# Nanobody mutations at the interface with a HypC/HybG/HupF chaperone

The target was a bacterial hydrogenase formation chaperone of the HypC/HybG/HupF family.

Target sequence: MCLAVPGKVVRWIERTPPFASASVEFGGIRREVNMACVPSAAIGDYVLVHAGIAISVVGMLEAKRLLRTLEELESIENDQDSTEDLLP

Starting nanobody (numbered sequentially): QVQLQESGGGLVQAGGSLRLSCATSTHATGILAVAWFRQAPGKEREFVAVLYLSIRKTDYANSVKNRFTISRDNAKNTVYLQMNSLKPEDTAVYYCAAQVRSYDDDVYTTKPNWGQGTQVTVSS

In silico complex, binder last:
């Protein structure tokens, strides 16, 4: 299983399944994310995202811990190609 | 642009089966989900089934649950809808649609890409 990346919900785009979506922010970069599995997520919530699809909502403290861990991995690798696997 | 082509429609007697195919372009990247919809004459287009690709999760309309199965063949870039125990009320044009990931914050470019449709007719 590939790593899921936490991101902050900025704006809902479409609420209606199956193509529910929101703009989600990852380190200053915004990406469209399918939100069908997290219909109750609110703007400002953090969601775990795997390859463009949100799988769960997480708390802010857990999200920040995960982000620090991902930043540490990116820093250790010192390789931009490796960071593509960490981005949603 | 993702291009979608449905095939496999036709005429079948009630109780029969058909398998629909939705071929995606071989150069398409960023597809998040593929869904089937259908539209009977004089009715609005309605959801049938969806496959969320990266997490391999499926969902179905209640009217088709346990009769239809959505699946994917990664080698062929093709999503299938296996339709069993068909009823006359399943008669419709079936469309596949894909949600393609946007890298911009422009909400209006995220509308799904639709195929042209394939007719399914179930006789009683």

All structures and binding outcomes came from computation, and none was measured.

## CDR2 and its neighboring loops

The first variant carried V50I+I55V+D105Q. Nanobody V50 and I55, in CDR2, lay against target P18 and I53, respectively, while D105 in CDR3 grazed target R30. With these mutations applied, binding was predicted to weaken greatly relative to the parent sequence (the best design so far), which was kept. No reliable binding mode emerged, so the cause could not be located.

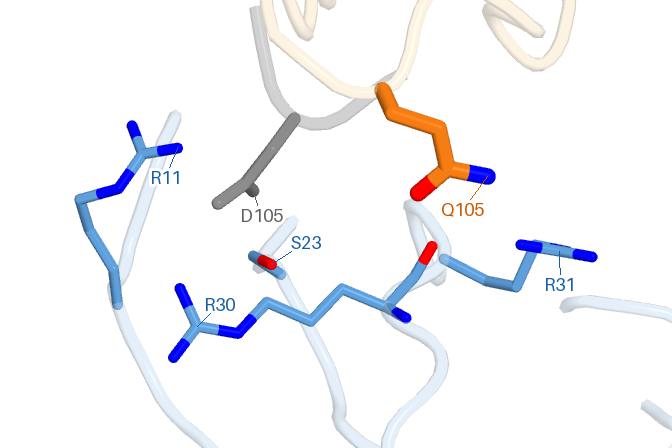
D105Q overlaid on the earlier design's pose near target R11, S23, R30 and R31, with the old side chain gray, the new one orange and target residues blue. Here and below, any dashes link polar atoms that lie close in one sampled model; some don't hold up in repeat predictions, and the text doesn't count them.

L32Y+V100H changed L32 in CDR1, which rested on target G52, and V100 in CDR3, which brushed target E32. Our calculations indicated that the pair disfavored complex formation, and it was dropped. Y32 spread across target A51, G52 and I53, while H100 made no lasting contact. Nanobody S54 and R101 lost their hydrogen bonds to the backbone of target H50 and P88, suggesting that the larger side chains displaced their neighbors.

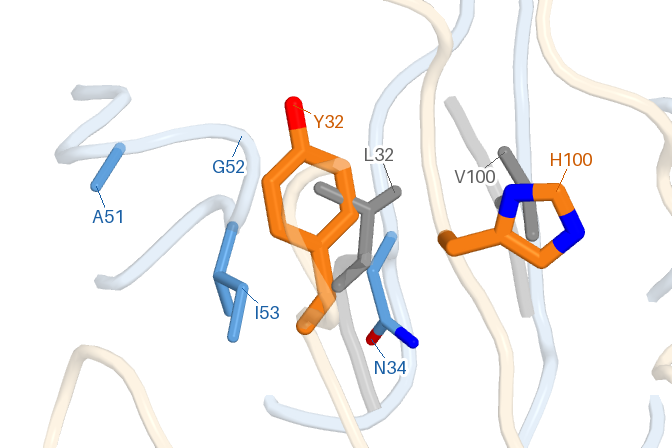
L32Y+V100H with target N34, A51, G52 and I53.

Y52H+S102I replaced Y52 in CDR2, which contacted target P18, N34 and A36 and hydrogen-bonded to the P18 backbone, and S102 in CDR3, at the fringe of target R31 and E32. Judged against the parent sequence, the variant's predicted hold was far looser, and it was discarded. It could not be placed dependably on the target. The smaller, more polar histidine may have suited the site poorly, although S102I could also have been responsible.

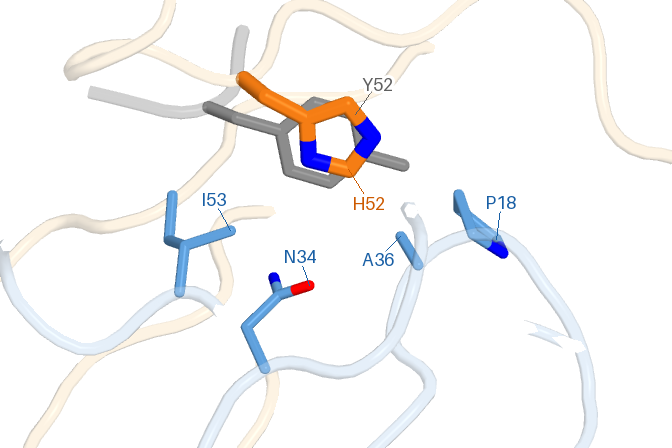
Y52H with target P18, N34, A36 and I53.

L32W+V50Y+Y52V altered the nanobody residues facing target G52, P18 and the P18/N34/A36 patch, respectively. The combination merited note for severely impairing predicted binding, and it was not retained. The complex had no well-defined arrangement. Large aromatic rings at nanobody positions 32 and 50 may have crowded the interface, or valine may have been too short at 52.

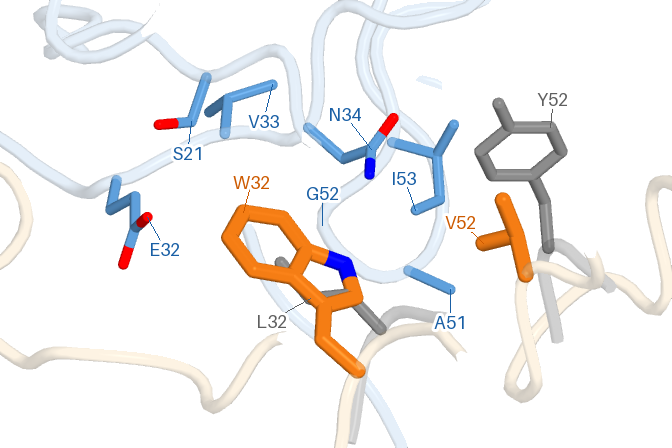
L32W+Y52V with target S21, E32, V33, N34, A51, G52 and I53.

## Contacts from the target's F19 loop to I53

A97S+R101I+D105Y lay entirely in CDR3. A97 touched target F19, and D105 grazed target R30. R101 contacted target G52 and hydrogen-bonded to the P88 backbone, but sat near the similarly charged target R31. When these mutations were applied, modelled binding weakened greatly, and the parent sequence stood. S97 still met F19 and Y105 reached R31, but I101 lost the hydrogen bond and nanobody P112 left F19. Poorer enclosure of that ring may have outweighed any relief of charge repulsion.

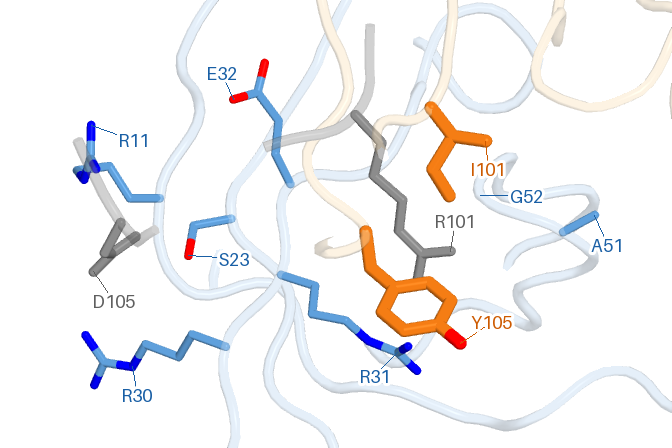
R101I+D105Y with target R11, S23, R30, R31, E32, A51 and G52.

I55P+K57N changed CDR2 residues that lay against target I53 and C37, respectively. Our calculations indicated that the pair strongly disfavored complex formation, and it was set aside. No trustworthy complex was obtained. Proline restricts the backbone and may have distorted the loop, while asparagine lacks the reach of lysine.

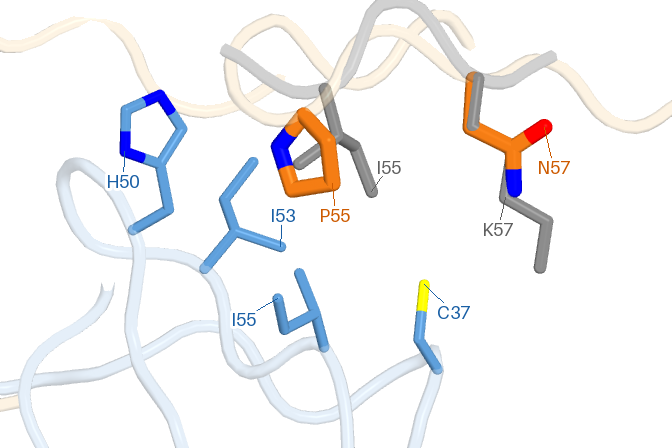
I55P+K57N overlaid on the earlier design's pose near target C37, H50, I53 and I55.

Y52L+T110L exchanged the tyrosine facing target P18, N34 and A36, and a CDR3 threonine resting on target E32. Judged against the parent sequence, the variant's predicted hold was firmer, and it became the new parent sequence. L52 made only light contacts, but L110 lay across target E32 and V33 and hydrogen-bonded to E32 through its backbone. Nanobody Y108 also paired with the E32 backbone and met target R31, while T109 reached E32. Closer engagement of this strand plausibly offset the hydrogen bonds lost from nanobody positions 52, 54 and 101, although neither mutation was tested alone.

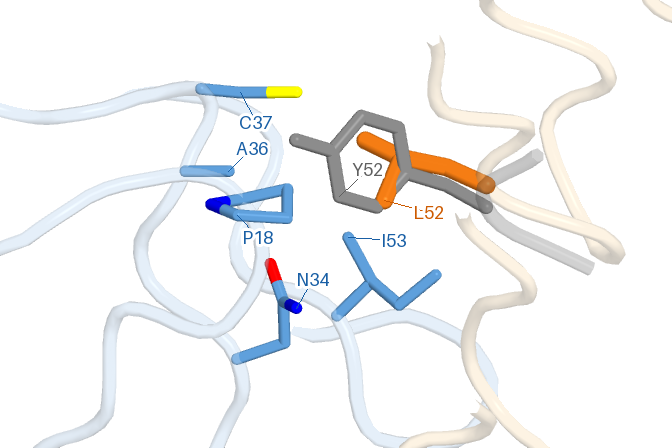
Y52L with target P18, N34, A36, C37 and I53.

A33L+Y108I changed A33 in CDR1, beside target F19, and Y108, which contacted target R31 and paired with the E32 backbone. The variant was of interest because it left predicted binding about the same, and the parent sequence was kept. I108 preserved both interactions, suggesting that they needed no aromatic ring. L33 reached target P18 as well as F19, and nanobody F37 and W114 took over from A35 and A97 around F19, apparently an even trade.

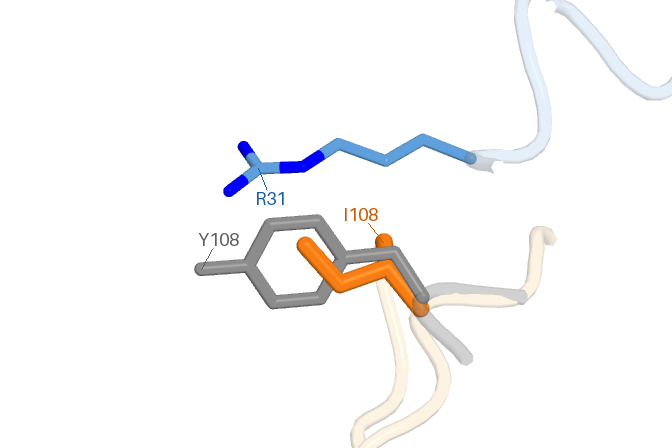
Y108I with target R31.

## The target's H50 turn and R31 strand

S54D+A97G+T109S altered nanobody S54, which skirted target H50, A51 and I53, along with A97 on target F19 and T109 on target E32. With these mutations, binding was expected to weaken, and they were not kept. D54 contacted target A51, but G97 and S109 only brushed their partners, and nanobody Y108 lost its backbone pairing. Removing a methyl group at both 97 and 109 may have loosened the fit of CDR3.

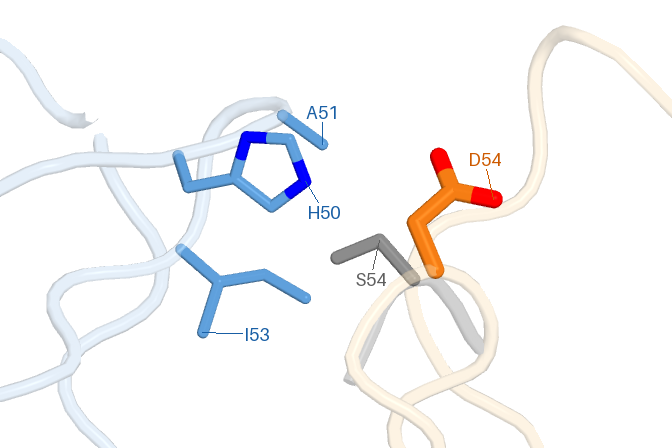
S54D with target H50, A51 and I53.

V50D+S54T+Y108D changed the nanobody residues beside target P18, the H50 turn and R31, respectively. Our calculations indicated that the set was roughly neutral toward complex formation, so the parent sequence stayed. D50 remained against P18, and T54 hydrogen-bonded to the backbone of target A51. D108 formed a salt bridge with R31 but no longer paired with the target E32 backbone. The gains may have been balanced by that loss and by the cost of placing a charge against proline.

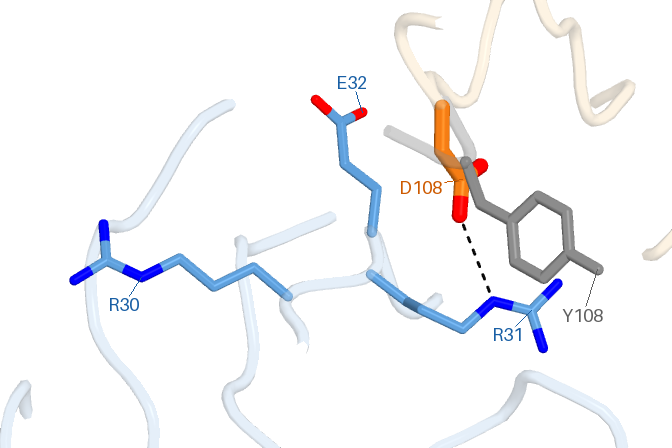
Y108D with target R30, R31 and E32.

L32V+Y108N+P112V replaced nanobody L32 on target G52, Y108 on the R31 strand and P112 on target F19. Judged against the parent sequence, the variant's modelled hold was firmer, and all three mutations were carried forward. V32 met target N34 and I53, and N108 contacted target R30 and R31 while keeping the backbone pairing. V112 stayed on F19, nanobody A35 and F37 gained contacts with target P18 and F19, respectively, and S54 regained its bond to the target H50 backbone. Smaller side chains at 32 and 108 may have allowed closer seating, but individual contributions were unresolved.

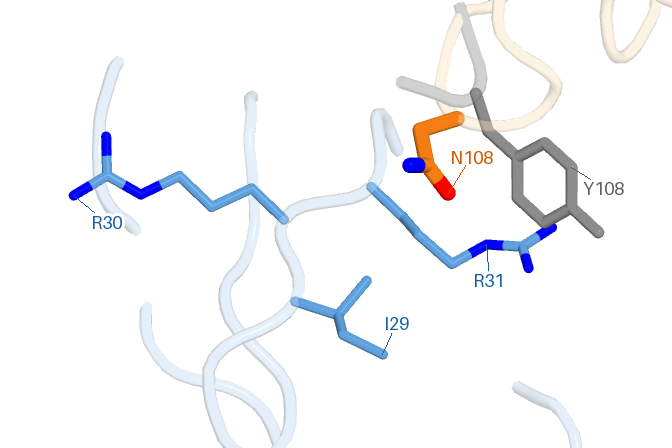
Y108N with target I29, R30 and R31.

S54A+Q99R removed the S54 hydroxyl and replaced Q99 in CDR3, which lay against target F19 and hydrogen-bonded to its backbone and to target N34. The pair drew attention because it sharply impaired predicted binding, and it was rejected. R99 kept the F19 interactions and added a hydrogen bond to target S21 and a salt bridge with target E32. However, the bonds to target N34 and H50 disappeared, as did the contact of nanobody T109 with E32. The new polar interactions apparently did not make up for those lost.

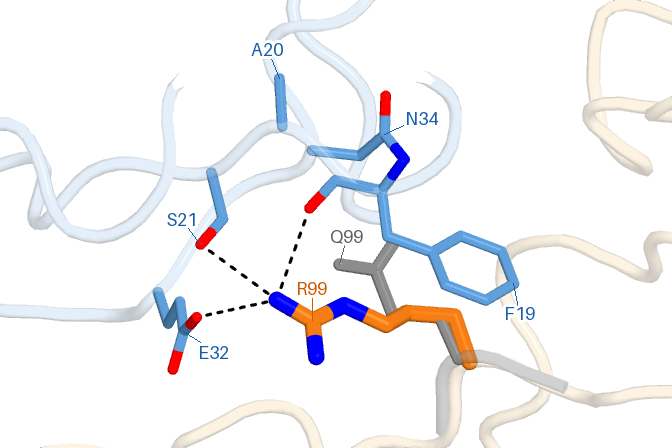
Q99R with target F19, A20, S21, E32 and N34.

## CDR contacts around target N34 and I53

V32Q+A35L+T109Y altered nanobody V32, against target N34 and I53, A35, against target P18 and F19, and T109, against target E32. When these mutations were applied, predicted binding fell steeply, and the parent sequence was retained. The nanobody adopted no credible orientation on the target. Every replacement was larger than the original, so crowding was a plausible cause.

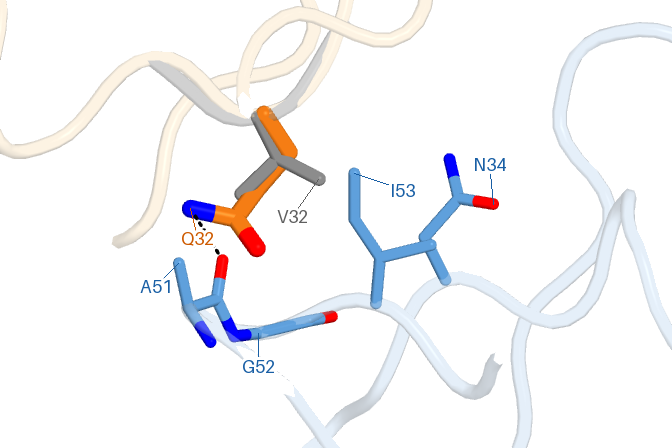
V32Q with target N34, A51, G52 and I53.

L53H+I55Q+T109Y changed nanobody L53, which grazed target I53, nanobody I55, which lay against target I53 and I55, and T109 on target E32. Our calculations indicated that the combination disfavored complex formation, and it was dropped. All three positions kept their partners, but nanobody S54 and R101 lost their bonds to the backbone of target H50 and E32. Glutamine may also have been a poorer match for the target's isoleucines.

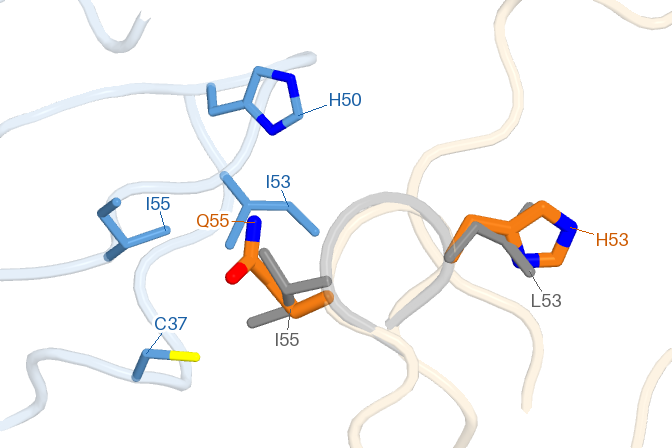
I55Q+L53H with target C37, H50, I53 and I55.

Q99T+L110V+V112N changed the CDR3 residues engaging target F19 and N34, E32 and V33, and F19, respectively. Judged against the parent sequence, the variant's computed hold was far looser, and it was discarded. Its placement on the target was uncertain. T99 and V110 may have been too short to reach their partners, and N112 would have put a polar amide beside the F19 ring.

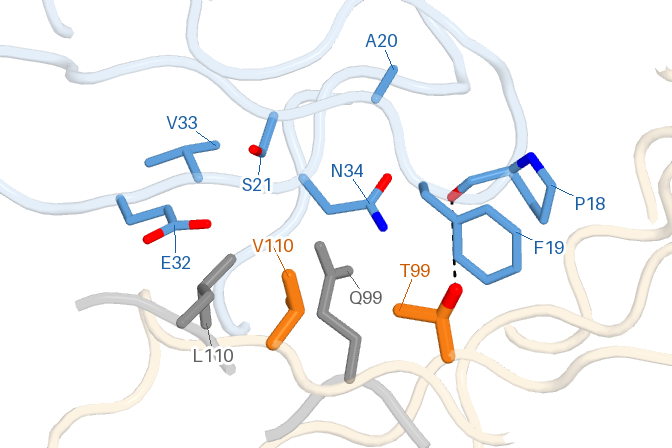
Q99T+L110V with target P18, F19, A20, S21, E32, V33 and N34.

L52N+K57R+L110M replaced nanobody L52, lightly touching target P18, N34, A36, C37 and I53, K57, grazing target C37, and L110, on target E32 and V33. The set was notable for greatly impairing predicted binding, and it was not kept. M110 preserved the leucine's interactions and R57 met C37 more fully, but N52 brushed only N34 and I53. Nanobody S54, N108 and T109 lost interactions with target H50, R30 and E32, respectively. A polar residue at 52 may have unsettled the fit, though the contacts did not readily explain so large a decline.

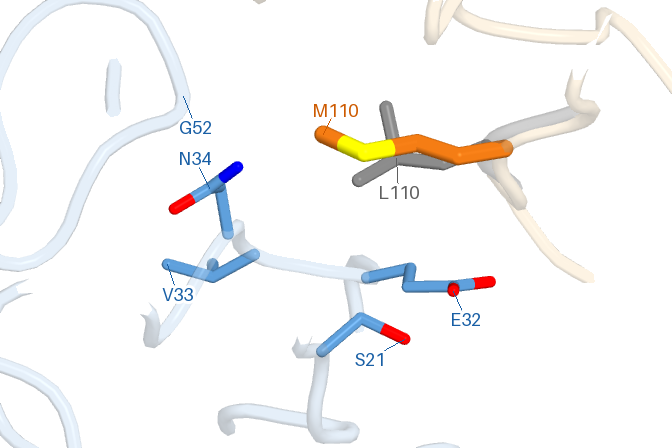
L110M with target S21, E32, V33, N34 and G52.

Q99V+R101G+N108L altered CDR3 residues that hydrogen-bonded to the target: Q99 to F19 and N34, and both R101 and N108 to the E32 backbone. With these mutations, binding was expected to weaken greatly, and the parent sequence stood. No convincing binding mode was found. Valine could not reproduce the glutamine's side-chain hydrogen bonding, and glycine may have made the loop too flexible. N108L seemed a less likely cause, since isoleucine had been tolerated there.

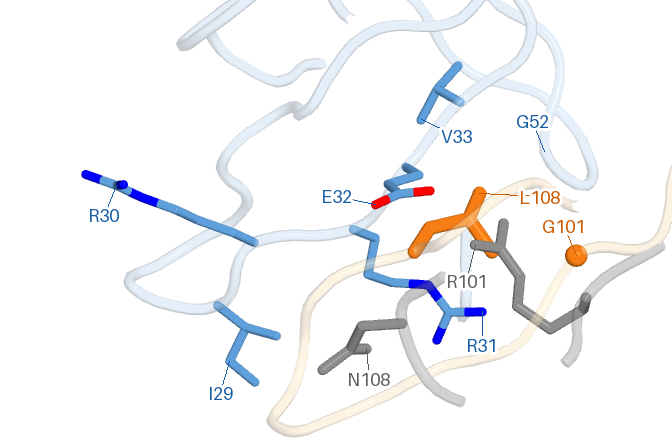
N108L+R101G overlaid on the earlier design's pose near target I29, R30, R31, E32, V33 and G52.

## The interface as a whole

The best design carried L32V+Y52L+Y108N+T110L+P112V. It was predicted to bind better than the starting nanobody, with a confidently modelled interface.

Final sequence: QVQLQESGGGLVQAGGSLRLSCATSTHATGIVAVAWFRQAPGKEREFVAVLLLSIRKTDYANSVKNRFTISRDNAKNTVYLQMNSLKPEDTAVYYCAAQVRSYDDDVNTLKVNWGQGTQVTVSS

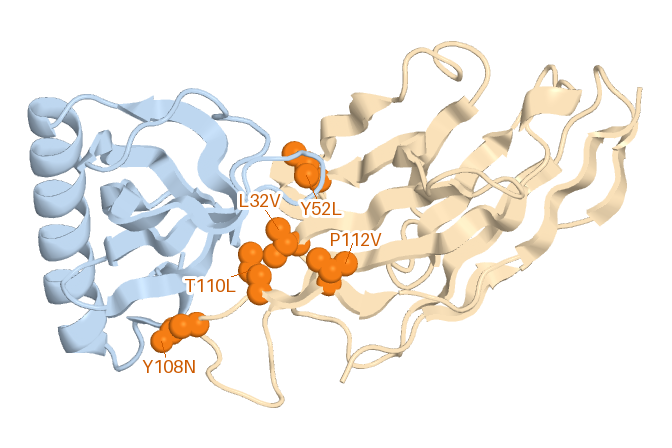
The final complex, with the target pale blue, the nanobody pale orange and side chains differing from the start as orange spheres.

Because mutations were always combined, preferences at single positions remained inferences. The predictions favored a largely nonpolar cradle for target P18 and F19, built from nanobody A33, A35, F37, F47, V50, A97 and V112, although variants containing L33 or D50 were tolerated. They also favored glutamine at 99, bridging the F19 backbone and target N34, and arginine at 101 despite the nearby target R31. Every variant that replaced either residue fared much worse.

Along the target strand from R30 to V33, the predictions favored CDR3 backbone hydrogen bonding to E32, with threonine at 109 and leucine at 110. Position 108 accepted varied side chains, with asparagine in the best design. Near target N34 and H50 to I55, they favored aliphatic residues at nanobody 32, 52 and 55 (valine, leucine and isoleucine) and a small hydroxyl side chain at 54.

The computed results argued against aromatic bulk at nanobody 32, histidine or asparagine at 52, proline at 55, and shorter side chains at 99. New salt bridges to target R31 or E32 brought no predicted gain in variants that also gave up existing hydrogen bonds.